Client: The target is a DUF4189 domain-containing protein from Xanthomonas, or possibly one domain of it: MRILLAFLLLGCACVANSQTRCPVGAQAGSAQCLPDDEMSAPPPRPTGEWIKTWGAIVNADSTQEAWASSRMLSKEQAEDDALDQCRVAGYKGCTVTFTYRNQCVAISSPSSGATQGGIAGRADLAKAKSAAVGICKKNGGSGCSVIYSECSEPVFKKF

The starting minibinder is: VSFRINGFTINIEDLKGPEEARELLERAREFARESPSYELVSMSVEEEGGLYRVTIEFRRRPPQ

Predicted complex (target, then binder):
């Protein structure tokens, strides 16, 4: 009599088996039948976007002065900003030398002798500065130092 | 912002596509055509591992 009651209690425990995990097919592939909620969950919708930004360098014919823009939302804006700086300063022959996007730029100039400089673009600002100084020295410059450095890093724009 | 510079070498590394490198070279040629004060001395493009390196050298012309 008492042994039969013990078997009935064990039977009830087995019946309570809930398959929130994979069912009987689990022994053959039910672990591959993960809950649809976990597999079907869409990725989070983006709340904005990263926009890579631009910079530009402009030179003029009548001067050794140059102008720079950075963190502009388009190539045209970067060019126009640097050109406008040059033109407002009263120079003729303001011309875009180059543009850059999503990187750091550094410019080095010598303190004495012929003014020969280096311009370097790198992903890292410290590397850009070091490379610009190295170029200036390789060109025969003495007392090379960084005279300009900036990064045109991405900006986040909300939808 | 402004700063003073004379003849210079531009070196840009880790460009991700040939089009970015081409645009830099085209801009350098256009700058040399538009600027009587600067001479384009050299240009080069190197590719390694799908990344591009551009080097451009300008020299300021003597006054004449």
């Amino acid at each position: 009599m008492r042994i039969l009651l013990a078997f009935l209690l064990l039977g009830c425990a087995c019946v309570a088996n809930s398959q929130t995990r994979c069912p009987v097919g689990a022994q053959a592939g039910s672990a591959q039948c993960l809950p649809d909620d976990e597999m079907s969950a869409p990725p989070p919708r983006p709340t904005g976007e990263w926009i890579k930004t631009w910079g530009a360098i402009v030179n003029a014919d009548s001067t050794q002065e140059a102008w720079a823009s950075s963190r502009m939302l388009s190539k045209e804006q970067a060019e126009d900003d640097a050109l406008d700086q040059c033109r407002v300063a009263g120079y003729k022959g303001c011309t875009v030398t180059f543009t850059y996007r999503n990187q750091c730029v550094a410019i080095s100039s010598p303190s004495s002798g012929a003014t020969q400089g280096g311009i370097a673009g790198r992903a890292d600002l410290a590397k850009a500065k070091s490379a610009a100084v190295g170029i200036c020295k390789k060109n025969g410059g003495s007392g090379c130092s960084v005279i300009y450095s900036e990064c045109s890093e991405p900006v986040f724009k909300k939808f | 912002v402004s700063f003073r510079i004379n003849g210079f070498t531009i070196n840009i590394e880790d460009l991700k596509g040939p089009e970015e490198a081409r645009e830099l070279l085209e801009r350098a040629r256009e700058f040399a055509r538009e600027s009587p004060s600067y001479e384009l001395v050299s240009m080069s493009v190197e590719e390694e591992g799908g990344l591009y390196r551009v080097t451009i050298e300008f020299r300021r012309r003597p006054p004449q």

Consultant: All structures and outcomes here come from prediction rather than measurement, so real binding may differ.

Client: The first step is V1->Q with S35->Q, both in binder loops. V1 touches the target's A68, Q85 and Y148, and S35 hydrogen-bonds to its D61.

Consultant: The pair comes out ahead in the prediction and becomes the running best. Q1 keeps only the Q85 contact, while Q35 hydrogen-bonds to target T95 and the backbone of D61 and G93. Its longer polar side chain probably helps, though neither change is tested alone.

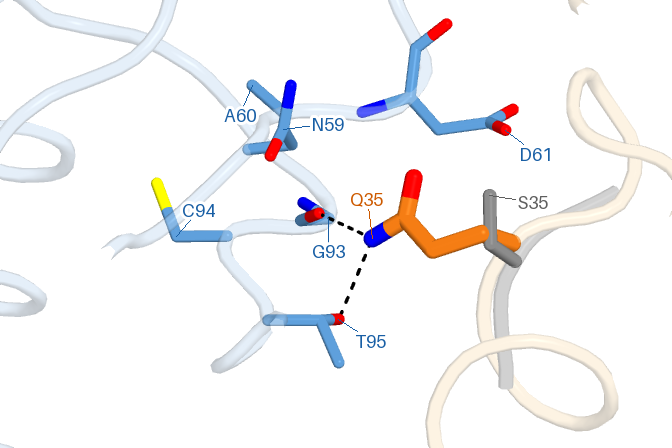
S35->Q near target D61, G93 and T95, with the old side chain gray, the new one orange and the target blue. Only one of the repeated predictions is pictured each time, with dashes for its possible hydrogen bonds; a bond that most other predictions lack is treated as absent in the text.

Client: What about F31->Y with P36->G? F31, on the binder's helix, rests against target N59, T95 and T97, and P36 against D61.

Consultant: This is a much poorer predicted binder. Y31 trades N59 for V96, and G36 has no stable contact. The added hydroxyl may fit badly, or glycine may loosen the loop.

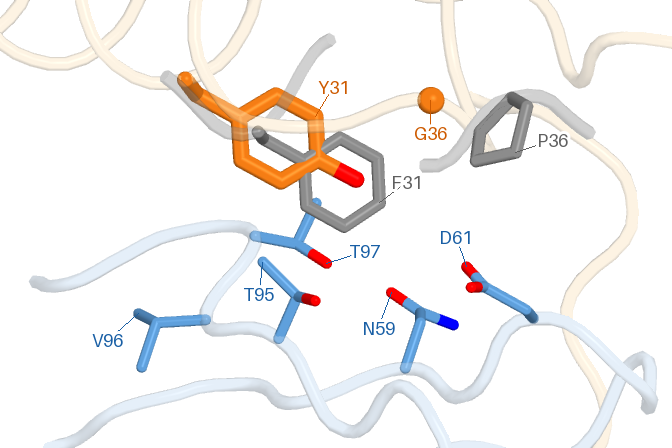
F31->Y and P36->G beside target N59, D61 and T95 to T97.

Client: And F31->Y with E13->R? The binder's strand residue E13 pairs with the backbone of target G121 and forms a salt bridge with R122.

Consultant: It falls far behind in the prediction, and the binder cannot be placed with confidence. Arginine might repel R122, but Y31 is also a suspect.

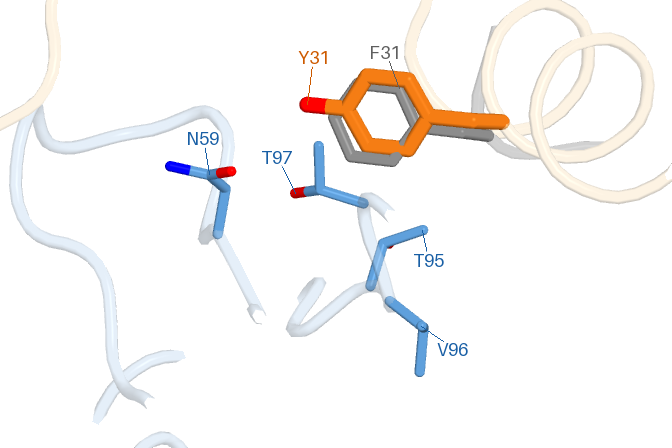
F31->Y near target N59, T95 and T97.

Client: How about N11->F with R27->T? N11 hydrogen-bonds to target I119, G121 and R122, while R27, on the helix, contacts V96.

Consultant: They are predicted to be very damaging. F11 lies against target I135 and N139 but loses the G121 and R122 bonds, and T27 only grazes the surface. The new packing apparently cannot replace those contacts.

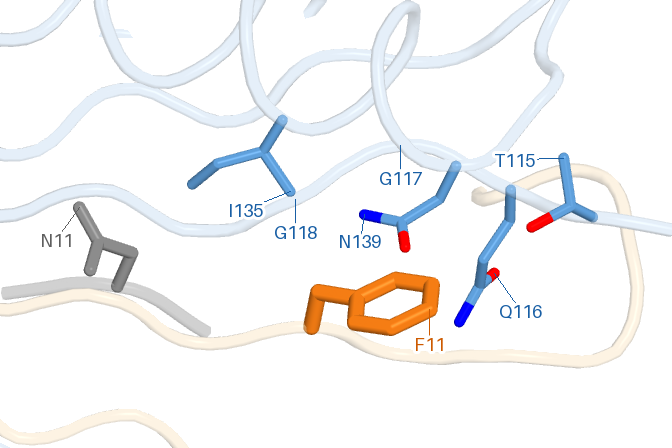
N11->F near target I135 and N139, with the old binder laid onto the new pose.

Client: Next is E34->D with R60->K. E34 packs against and hydrogen-bonds to target T95; R60 bonds to the backbone of D61 and T63 and leans on Q64.

Consultant: That comes out behind in the prediction. D34 hardly reaches T95, and K60 keeps the backbone bonds but loses Q64. Both charges are preserved, so reach and shape probably matter.

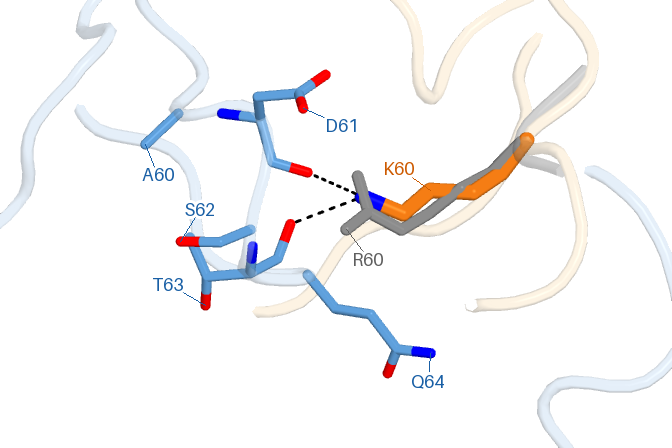
R60->K beside target D61, T63 and Q64.

Client: What of R27->M with Y38->N? R27 bonds to the backbone of target V96, and Y38 to N59.

Consultant: The result is a poorer predicted binder. M27 meets target W54 instead, and N38 bonds to the T97 backbone. The binder's F31 also leaves N59 and T95, suggesting that the helix shifts.

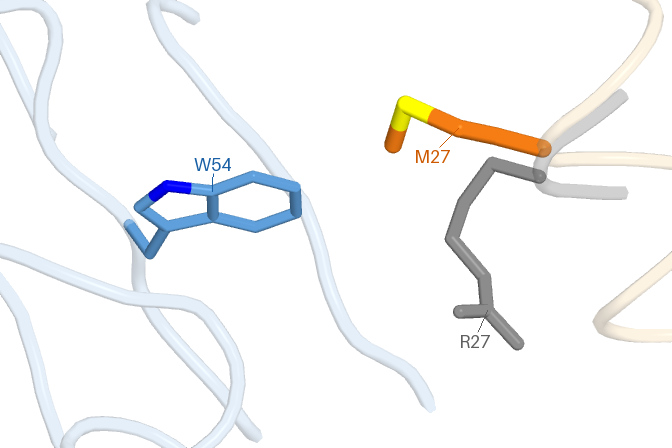
R27->M near target W54, with the old binder laid onto the new pose.

Client: Then F3->R with E34->F? F3 sits among target A66, W67, A68, I107, I147 and Y148, and E34 on T95.

Consultant: The prediction puts this far behind. R3 keeps its backbone bond to A66 but packs only against I147 and Y148, and F34 scarcely meets T95. A charge likely suits that hydrophobic patch poorly.

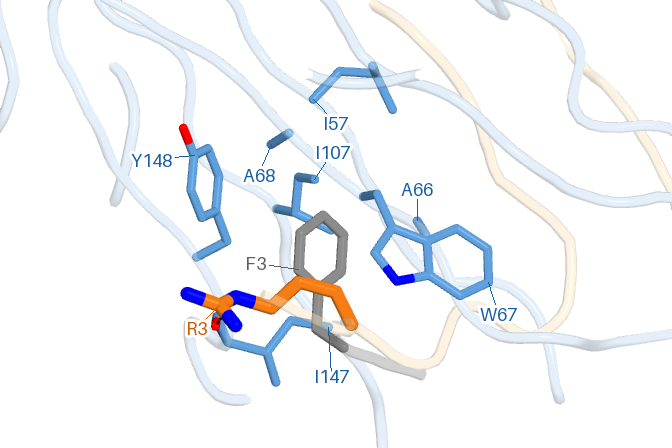
F3->R near target A66, I107, I147 and Y148.

Client: And F3->I with E34->L, replacing those same contacts?

Consultant: This is predicted to be advantageous and becomes the running best, keeping Q1 and Q35. I3 retains target A66, I107, I147 and Y148, L34 packs against T95, and the binder's L24 gains F98. Medium-sized hydrophobic side chains seem to fit, though the credit cannot be divided.

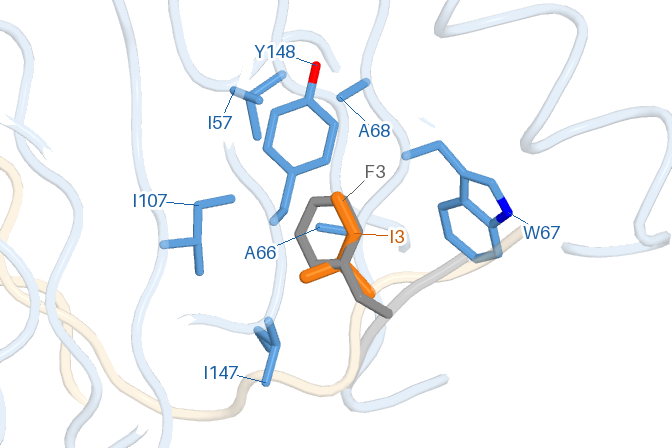
F3->I near target A66, I107, I147 and Y148.

Client: What about I5->H with I12->Q? I5 pairs with the backbone of target Q64 and covers G117 and I119; I12 only brushes the area around F98.

Consultant: The design is a far poorer predicted binder. H5 hydrogen-bonds to target N59 and Q12 to Q103, but position 5 loses its packing and binder G7 its bond to G117. The new polar contacts seem a poor exchange.

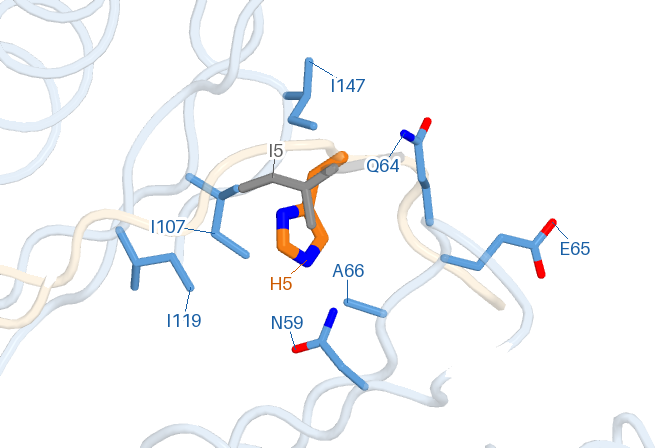
I5->H near target N59, Q64 and I119.

Client: How do E13->N and S37->K fare? E13 has its salt bridge to target R122, and S37 hydrogen-bonds to D61.

Consultant: They land far behind in the prediction. N13 keeps the backbone bonds but not the salt bridge, while K37 bonds to the backbone of target A60, D61 and T63. Losing the charge pair may be costly, as may disturbing the fit around D61.

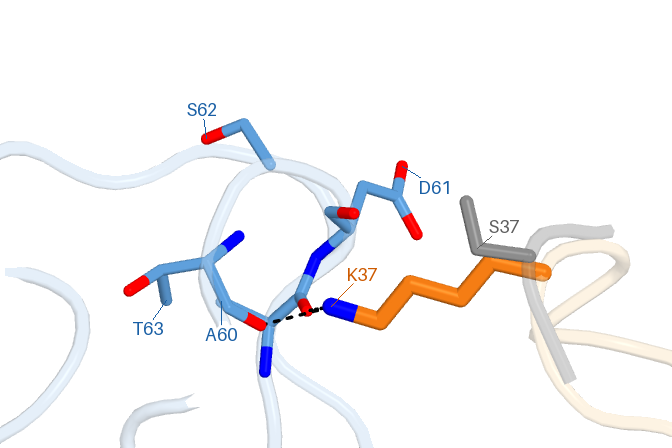
S37->K beside target A60, D61 and T63.

Client: And G7->R with N11->D? G7 pairs with the backbone of target G117, and N11 bonds to I119, G121 and R122.

Consultant: The predicted damage is large. Both keep their backbone bonds, R7 touches target Q116, and D11 even forms a salt bridge with R122. Binder I5 loses G117 and I119, but the contacts do not fully explain the drop.

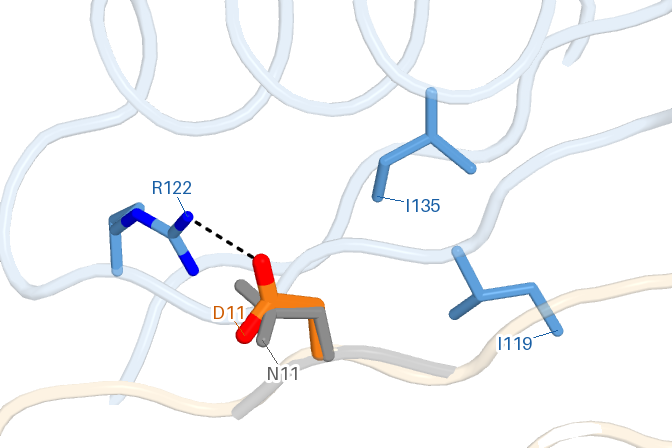
N11->D near target I119, R122 and I135.

Client: Next, F8->L with L24->A. F8, on the binder's strand, spans target N59, T97, G117 and I119, and L24 touches F98.

Consultant: That makes a much poorer predicted binder. L8 merely grazes target A114, A24 has no lasting contact, and binder G7 loses its G117 bond. The smaller side chains probably leave too little to seat the binder.

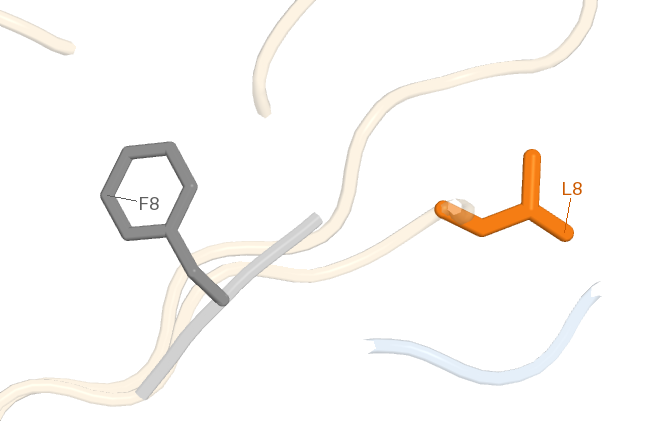
F8->L, with the old binder laid onto the new pose.

Client: What about R27->H with R60->T? R27 now lies on target V96, near K75, with a salt bridge to E79; R60 holds D61, T63 and Q64.

Consultant: This trails far behind in the prediction. H27 contacts only target K75, and T60 has no consistent partner. Both replacements likely lack arginine's reach.

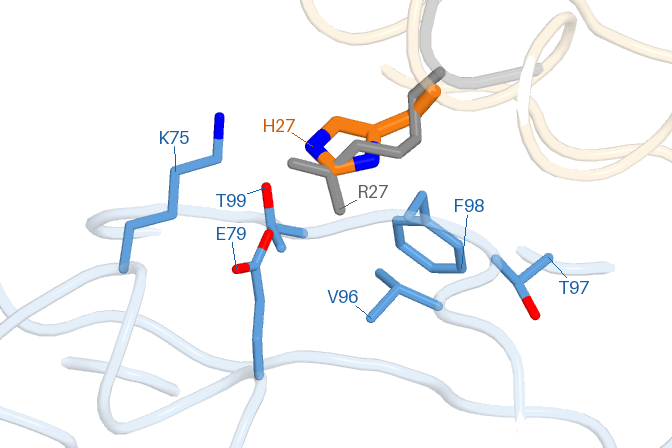
R27->H near target K75, E79 and V96.

Client: And G7->V with E13->V? G7 pairs with target G117, while E13 contacts Q103, G121 and R122.

Consultant: They are predicted to be severely damaging, and no reliable placement emerges. Valine could crowd position 7, and it cannot form a salt bridge at 13, but the cause remains uncertain.

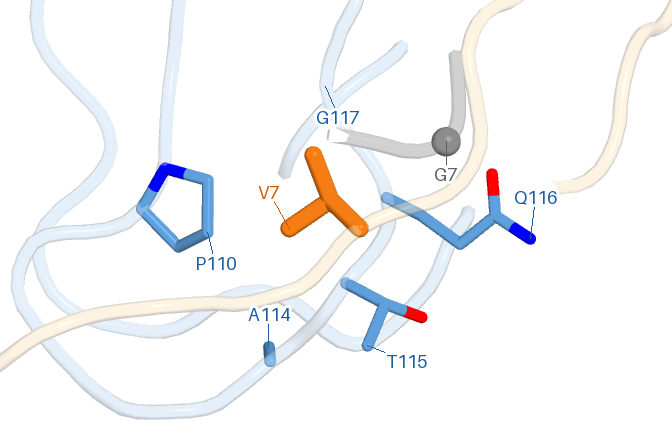
G7->V near target T115, Q116 and G117, with the variant laid onto the earlier design's pose.

Client: How about G7->L with R27->N, where G7 bonds to target G117 and R27 meets E79 and V96?

Consultant: The prediction has it far behind. L7 loses the G117 bond and packs against target N59, T97 and I119, where binder F8 normally sits, suggesting that the strand slips. N27 makes only faint contact.

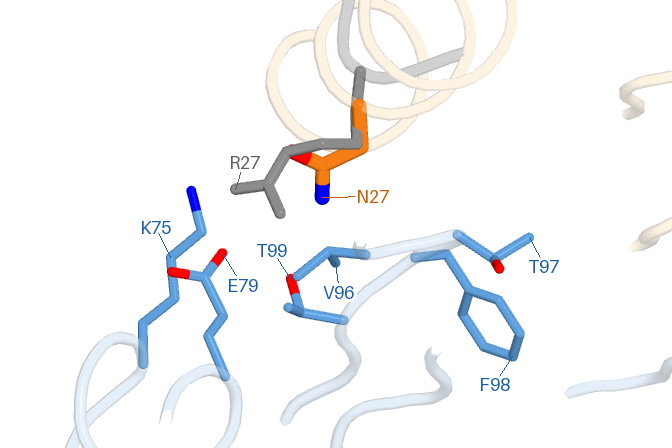
R27->N near target K75, E79 and V96.

Client: What about I5->Y with F8->L? Both original residues cover target G117 and I119, and F8 also touches N59 and T97.

Consultant: It is a far poorer predicted binder. Y5 bonds to target N59 and packs against A66, I107 and I119, but L8 only skims Q116. Binder G7 and T9 lose their G117 bonds, so the ring at 8 may help hold the strand in place.

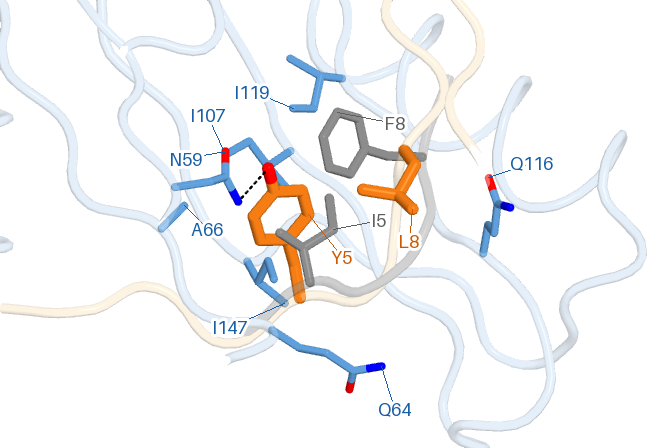
I5->Y and F8->L near target N59, Q116 and I119.

Client: Which design is best overall?

Consultant: The one carrying V1->Q, F3->I, E34->L and S35->Q. It is a far better predicted binder than the start, with a confidently modelled interface: QSIRINGFTINIEDLKGPEEARELLERAREFARLQPSYELVSMSVEEEGGLYRVTIEFRRRPPQ

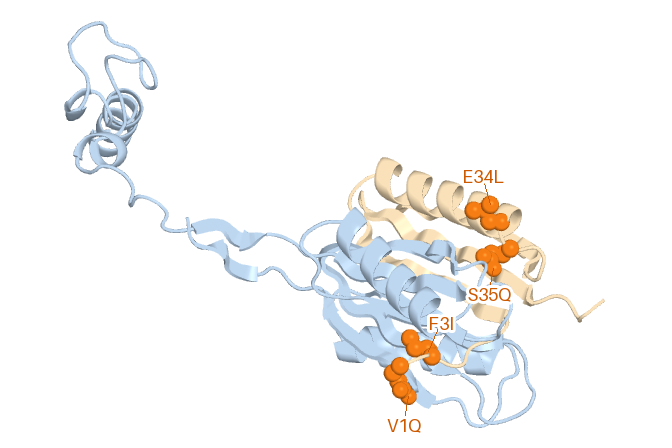
The final complex, with the target pale blue, the binder pale orange and the changed side chains as orange spheres.

Client: So what does this target want from a binder?

Consultant: The predictions favor a binder strand, positions 7 to 13, pairing with the target backbone from G117 to G121. They favor glycine at 7, a phenylalanine ring at 8, asparagine at 11 and an acid at 13 facing target R122. Hydrophobic I3 suits the target's I107, I147 and Y148 patch, and I5 covers its I119.

On the binder's helix, they favor L24 on target F98, a long, positive R27 reaching E79, and F31 and L34 over T95. Polar Q35, S37 and R60 hydrogen-bond around target D61.

They disfavor a charge at 3, added bulk at 7, tyrosine at 31, loss of the acid at 13, and shorter side chains at 8, 27 or 60. Since every change comes paired with another, these preferences for single positions remain inferences.